Interviewer: The target is a putative restriction endonuclease domain-containing protein from the Terrabacteria group.

Target sequence: MVVQTLATVDGLLATPDDDRHHELLRGVIIVSPSPGFLHGKTQVRFGAILTNYADETGLGVVVTDSDFRLHRDPDTVLGPDVAFVRGDRMPPDAEATAYLELAPDLVVEAVSPSNALAEMHDRVLTYRVLTYLEAGVRMILVLEPKRQTVTVHTPDRLARTLLVGETLDGSDVLPGFALPLAELFA

Starting binder: SKAAKELGEAFKKLMNYLTKLFKDNLDGKITYDELMNAFKDEEGRKLFEEFFKKLKEYEEAYGDGEMDFSSTGVEVSDPVIVVFLTLYNLYTSQ

Computed backbone of the complex, before any changes:
Amino acid sequence: MVVQTLATVDGLLATPDDDRHHELLRGVIIVSPSPGFLHGKTQVRFGAILTNYADETGLGVVVTDSDFRLHRDPDTVLGPDVAFVRGDRMPPDAEATAYLELAPDLVVEAVSPSNALAEMHDRVLTYRVLTYLEAGVRMILVLEPKRQTVTVHTPDRLARTLLVGETLDGSDVLPGFALPLAELFA
Amino acid sequence: SKAAKELGEAFKKLMNYLTKLFKDNLDGKITYDELMNAFKDEEGRKLFEEFFKKLKEYEEAYGDGEMDFSSTGVEVSDPVIVVFLTLYNLYTSQ
């Protein structure tokens, strides 16, 4: 049997288990380093806030670092920092799978751009965001902890950057959700 | 500045190399084995090592200042930028 290291989900699952995150973006494998402290702090804080919202409303499920197959042939398999999936869309066997074959309703990416390489990171981030939108993700939140900003991407291809002092509105994706950015970045 | 110019030239050479190397993968399908083969190629390793040397020199000169890579004029596709960052991450995490 030929080992397929691959631009496919099967190849992604066969890659070596190390401490790095492996993804596929339109057939191109991505290997990411472990995130830094500020990334992890911000991710877990957003995840906790969103989990409280999901528990109180009963509208869906919040996951972290879980892989989603968004496209086939070429495969796209991404693991956003935080994802929200409406409860009626969760497959019954979700606990038994290595990845979900659906686009989350909402995705959160915490980014810590390199100083010198920021332009390259921005290009890949844009490529990821467009890929999420094409797959049917309804809202993408890009958190920049160093700048204390949240950029909201929606299917109309508009992006809005919120600053500390502003409030993130969940719109129809997270009905009734309102998060002052000061609370997120405290 | 000298550090920014030298980093830009190293970037251009590396991007031209990666673009040529992955030319047959025009649909963006680039596998882990193909990435690792780029590390095994002596020309690729040399270009990557020169890029890292110039990046370090740039960071010593400018700290957290953002580099303008678009001014190099090199034509680079999004899949090749993904390849570049993946190789960068593999190299720096060794």

Designer: All structures and effects discussed here are computed predictions, plausible but untested by experiment.

Interviewer: Does the pair D33N and D78L leave the binder's affinity intact?

Designer: No, predicted affinity drops sharply, and no reliable binding mode emerges. Binder D33, in helix 2, has no lasting target contact, but D78, in helix 4, forms a salt bridge with target R123 and rests against Y127. Leucine cannot keep that charge pair, which makes it the likelier culprit, though the two substitutions arrive together.

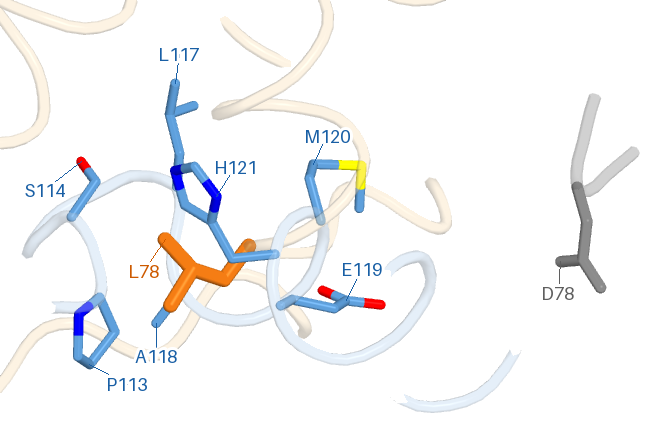
D78L is overlaid on the earlier pose, with the old side chain gray, the new one orange and target residues, including L117, E119 and M120, blue. Only one of the repeated predictions is pictured each time, with dashes for its possible hydrogen bonds; the text follows the consensus of the predictions, so the two can differ.

Interviewer: True or false: D33H with V82D makes the starting design a weaker binder.

Designer: True, it is predicted to be far weaker, with no convincing placement on the target. Binder V82, in helix 4, nestles among target V28, I30, V124 and Y127. Burying a carboxylate in that hydrophobic patch probably costs more than changing binder position 33, which makes no steady contact.

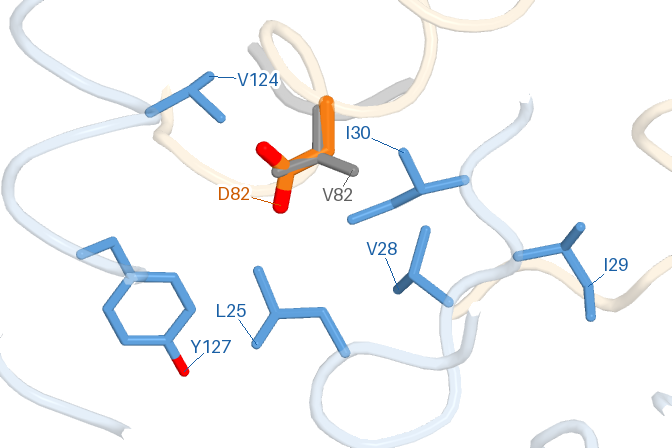
V82D is shown with target residues including V28, I30, V124 and Y127.

Interviewer: How does I30T change affinity for the target?

Designer: It raises predicted affinity, so this variant becomes the current lead. Binder I30, in the loop before helix 2, touches target V28 and makes backbone hydrogen bonds with G27 and I29. Threonine keeps only the V28 contact. Binder K29 also loses its salt bridge to target D73, and binder T31 leaves target L6. These losses do not explain the gain.

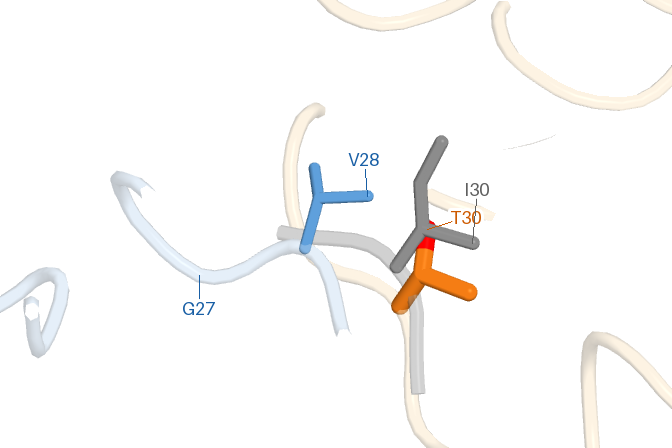
I30T appears beside target G27 and V28, with the old binder overlaid on the new pose.

Interviewer: Tell me plainly whether adding F52M and E66R helps or harms binding.

Designer: It helps in the prediction, and both join the current lead. Binder E66, in the loop after helix 3, lies against target A118, close to the like charge of D122. Arginine forms a salt bridge with D122 and touches both A118 and E119. Turning repulsion into attraction is the plausible explanation. Binder position 52, in helix 3, has no steady target contact with either side chain, but a contribution cannot be excluded.

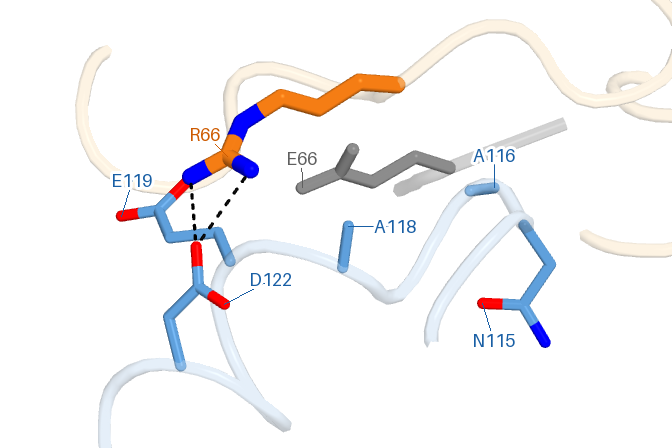
E66R is shown with target residues including A118, E119 and D122.

Interviewer: Does I81V leave the current lead's affinity intact?

Designer: No, computed affinity falls steeply, and the variant finds no dependable pose. Binder I81, in helix 4, presses against target M120 and R123. Valine is also hydrophobic and only one carbon smaller, so this spot seems to need isoleucine's reach.

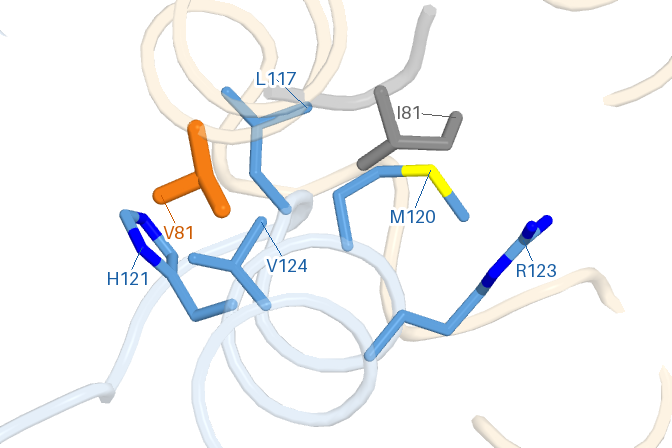
I81V is overlaid on the earlier pose, near target M120, R123 and V124.

Interviewer: True or false: K29Q with S93A weakens binding.

Designer: True, modelled binding is much weaker, with no trustworthy complex. Binder loop residue K29 now only grazes target A7 and G27. Binder S93, near the C terminus, lies against target R20 and hydrogen-bonds to it. Losing the serine hydroxyl may matter, but neither substitution is tested alone.

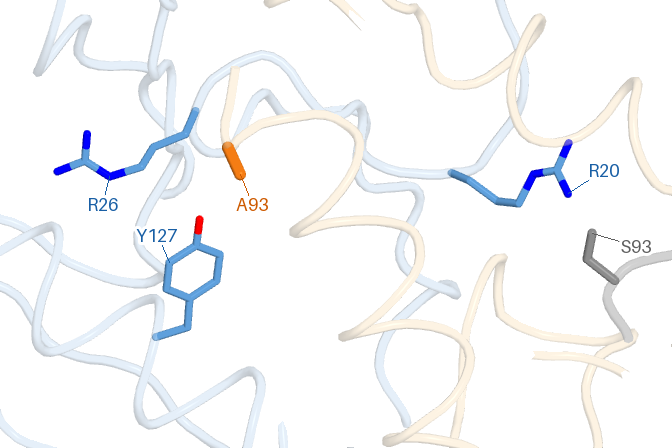
S93A is overlaid on the earlier pose, with target R20, R26 and Y127.

Interviewer: What does V82F do to affinity?

Designer: It is expected to lower it greatly, and no clear binding mode survives. The hollow lined by target V28, I30, V124 and Y127 accommodates valine but apparently not a phenyl ring. Hydrophobic character alone seems insufficient when the size does not fit.

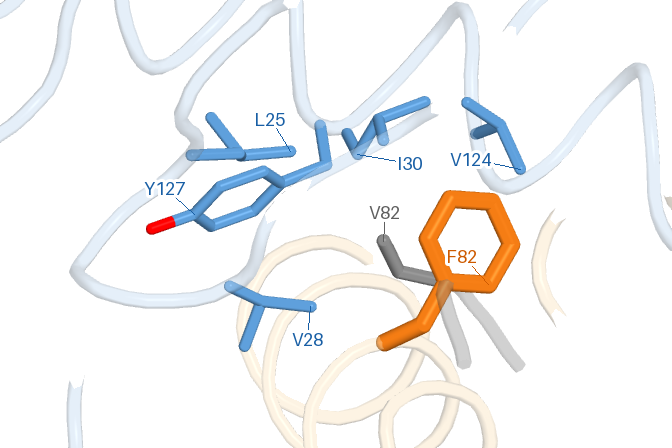
V82F is shown among target L25, V28, I30, V124 and Y127.

Interviewer: Plainly, does L90D help or harm?

Designer: It harms predicted binding. Binder L90, in helix 4, covers target V31, whereas aspartate forms a salt bridge with target R20. Binder L35 also loses contact with target I29, and binder T30 loses a backbone hydrogen bond to target G27 that the current lead has regained. The new charge pair apparently does not repay these losses.

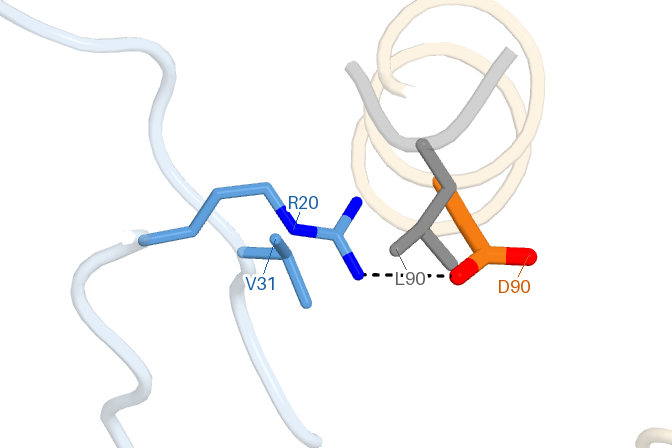
L90D is shown with target R20 and V31.

Interviewer: Does affinity stay intact with F22Y and G65A?

Designer: Predicted affinity actually increases, and both substitutions enter the current lead. In binder helix 1, F22 has no steady contact, while tyrosine brushes target L6. Binder loop position 65 skims target N115 and A116 before and after.

The pose shifts, however. Binder N25 now rests on target T5 and hydrogen-bonds to its backbone, and binder L26 meets target L6. In exchange, binder T30 loses its bond to target G27, and binder L35 and L55 leave target I29 and L117, respectively. The new hold on the target's N-terminal segment may explain the gain, though neither substitution can take sole credit.

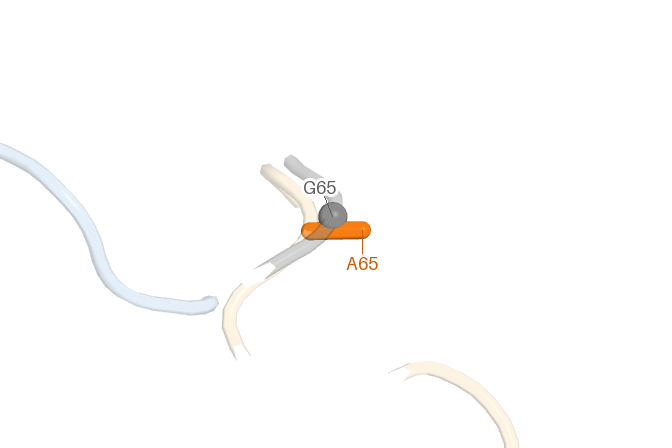
G65A is shown with no target residue near enough to be drawn.

Interviewer: True or false: F69V with S70T makes a weaker binder.

Designer: True, far weaker by prediction. In the loop after helix 3, binder F69 spans target L117 and M120. Valine touches E119 and M120 and keeps the backbone hydrogen bond to E119, but no longer reaches L117. Binder S70 hydrogen-bonds to target E119, which threonine hardly contacts. Farther away, binder T31 leaves target V3, and binder Y32 loses its backbone bond with target Q4. Either substitution could be unseating the loop.

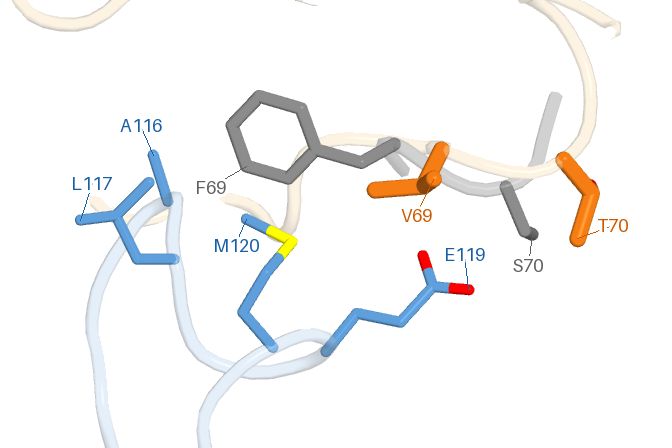
F69V and S70T are shown with target A116, L117, E119 and M120.

Interviewer: How do Y32Q and R66W change affinity?

Designer: They lower predicted affinity. Binder Y32, in helix 2, lies against target L6 and A7 and hydrogen-bonds with the backbones of Q4 and I29. Glutamine touches A7 and I29 without those bonds. Tryptophan at binder position 66 contacts target P113, A118 and D122 but gives up the salt bridge. Binder T86 gains a hydrogen bond to target V31, while binder T31 and D64 lose contacts. Either set of lost polar interactions could account for the decline.

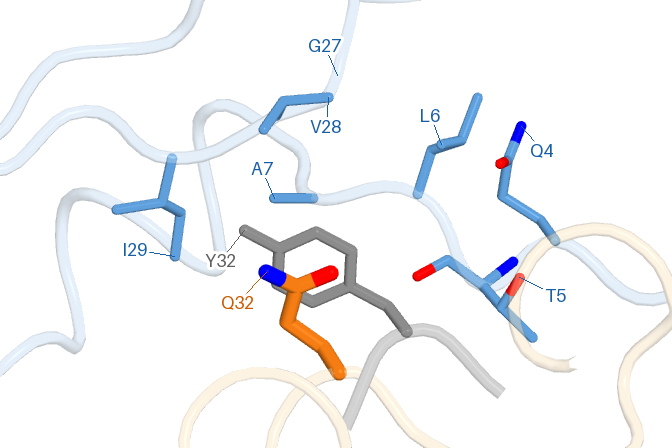
Y32Q is shown with target residues including Q4, L6, A7 and I29.

Interviewer: Tell me whether Y32H with V82K helps or harms.

Designer: It harms modelled binding severely. Histidine, like glutamine, touches target A7 and I29 but lacks tyrosine's hydrogen bonds. Lysine at binder position 82 keeps target V28 and Y127 and reaches L25, but abandons I30 and V124. Binder L26 and V83 also come away from target L6 and V28, respectively. A long, charged side chain probably suits this hydrophobic hollow poorly, although histidine may share the blame.

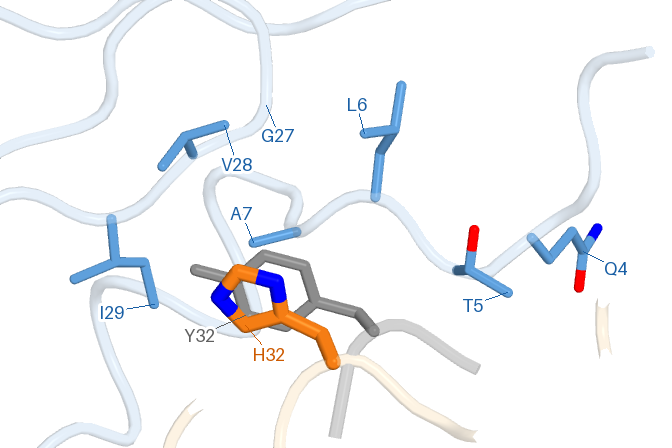
Y32H is shown with target residues including Q4, L6, A7 and I29.

Interviewer: Do L26F and R66F leave affinity intact?

Designer: No, computed affinity drops. Binder L26, in helix 1, sits against target L6, while phenylalanine there finds no stable contact, and neighbouring N25 lets go of target T5. At binder position 66, phenylalanine still touches target A118 and E119 but cannot form the salt bridge with D122. New contacts, including binder Y32 with target T15 and P16, apparently do not compensate.

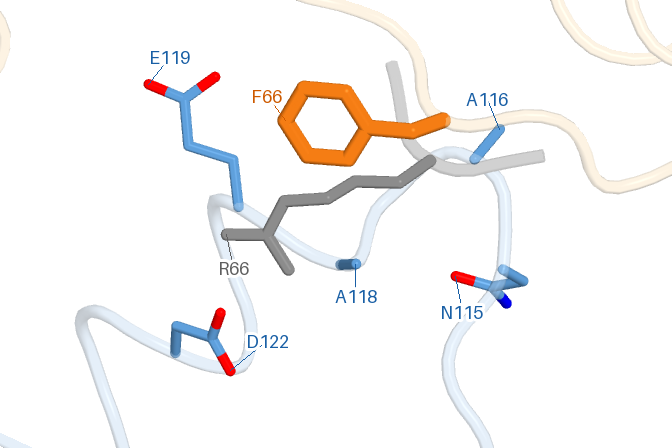
R66F is shown with target residues including A118, E119 and D122.

Interviewer: True or false: F69K with T86N weakens binding.

Designer: True, the predicted loss is large, and no credible pose remains. Lysine puts a charge where binder F69 covers the nonpolar target residues L117 and M120. Binder T86, in helix 4, hydrogen-bonds to the backbone of target I29 and touches V31, a fit that asparagine may not reproduce. Either change could be responsible.

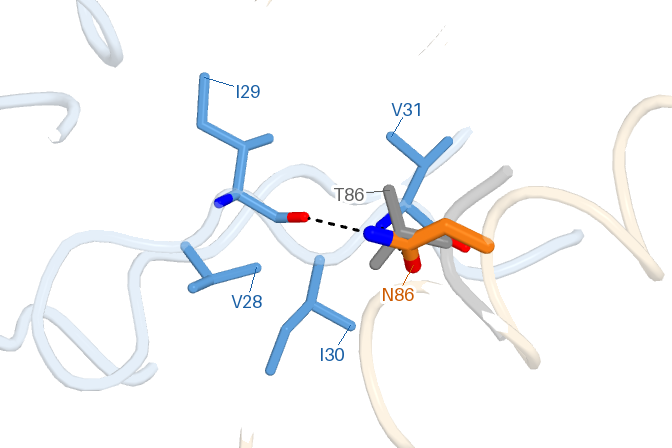
T86N is shown with target V28, I29, I30 and V31.

Interviewer: How does F11I affect affinity?

Designer: It is predicted to lower it drastically. Binder F11, in helix 1, leans on target M120, which isoleucine scarcely reaches. The pose shifts, and binder T31, D64 and F69 lose their contacts with target V3, N115 and L117, respectively. The ring may therefore help position the wider interface.

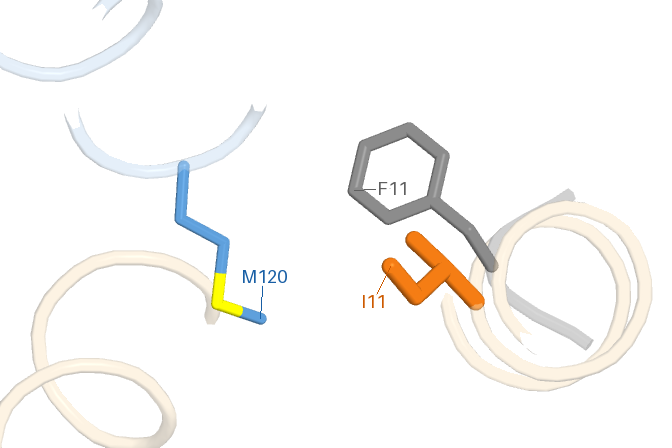
F11I appears beside target M120, with the old binder overlaid on the new pose.

Interviewer: Tell me plainly whether Y22W helps or harms.

Designer: Neither, really. Predicted binding is about the same, so the current lead keeps tyrosine. Binder Y22 only brushes target L6, whereas tryptophan settles against L6 and V28. Meanwhile, binder T31 and D64 lose touch with target V3 and N115, so gains and losses may cancel.

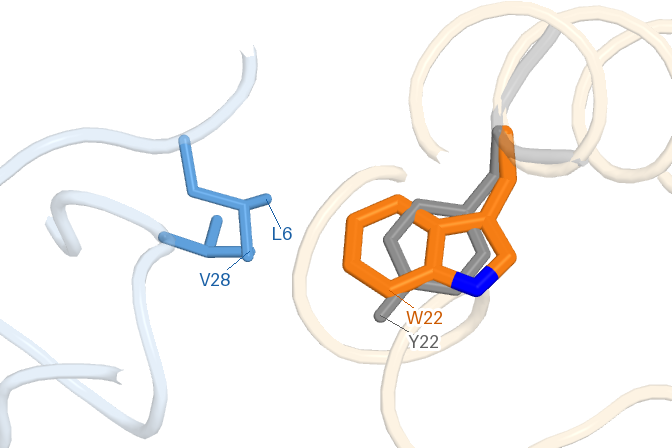
Y22W is shown with target L6 and V28.

Interviewer: Which design comes out best overall?

Designer: The one carrying F22Y, I30T, F52M, G65A and E66R. It is predicted to bind far better than the starting design, with a confidently modelled interface.

Final binder: SKAAKELGEAFKKLMNYLTKLYKDNLDGKTTYDELMNAFKDEEGRKLFEEFMKKLKEYEEAYGDARMDFSSTGVEVSDPVIVVFLTLYNLYTSQ

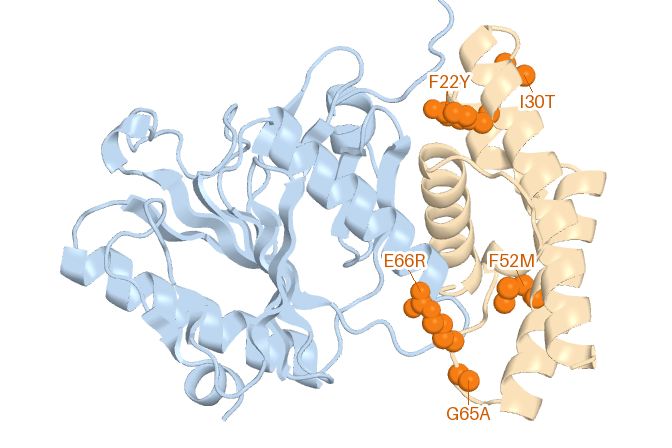
The whole final complex shows the target in pale blue and the binder in pale orange, with side chains that differ from the start as orange spheres.

Interviewer: What does this target want from a binder?

Designer: The predictions favor a closely fitted hydrophobic core. The clearest evidence comes from single substitutions: the binder does better with phenylalanine at 11 and isoleucine at 81 against target M120, valine at 82 among target V28, I30, V124 and Y127, and leucine at 90 on target V31.

Paired substitutions give less certain support for the surrounding positions. They favor complementary charges, with binder D78 facing target R123 and binder R66 facing target D122, and an aromatic binder F69 across target L117 and M120. They also favor keeping the hydrogen bonds of binder Y32, S70, T86 and S93, and the hold of binder N25 and L26 on target T5 and L6.

The predictions argue against putting charges on the hydrophobic patches, shrinking binder F11 or I81, enlarging V82, or trading salt bridges and hydrogen bonds for nonpolar contact alone.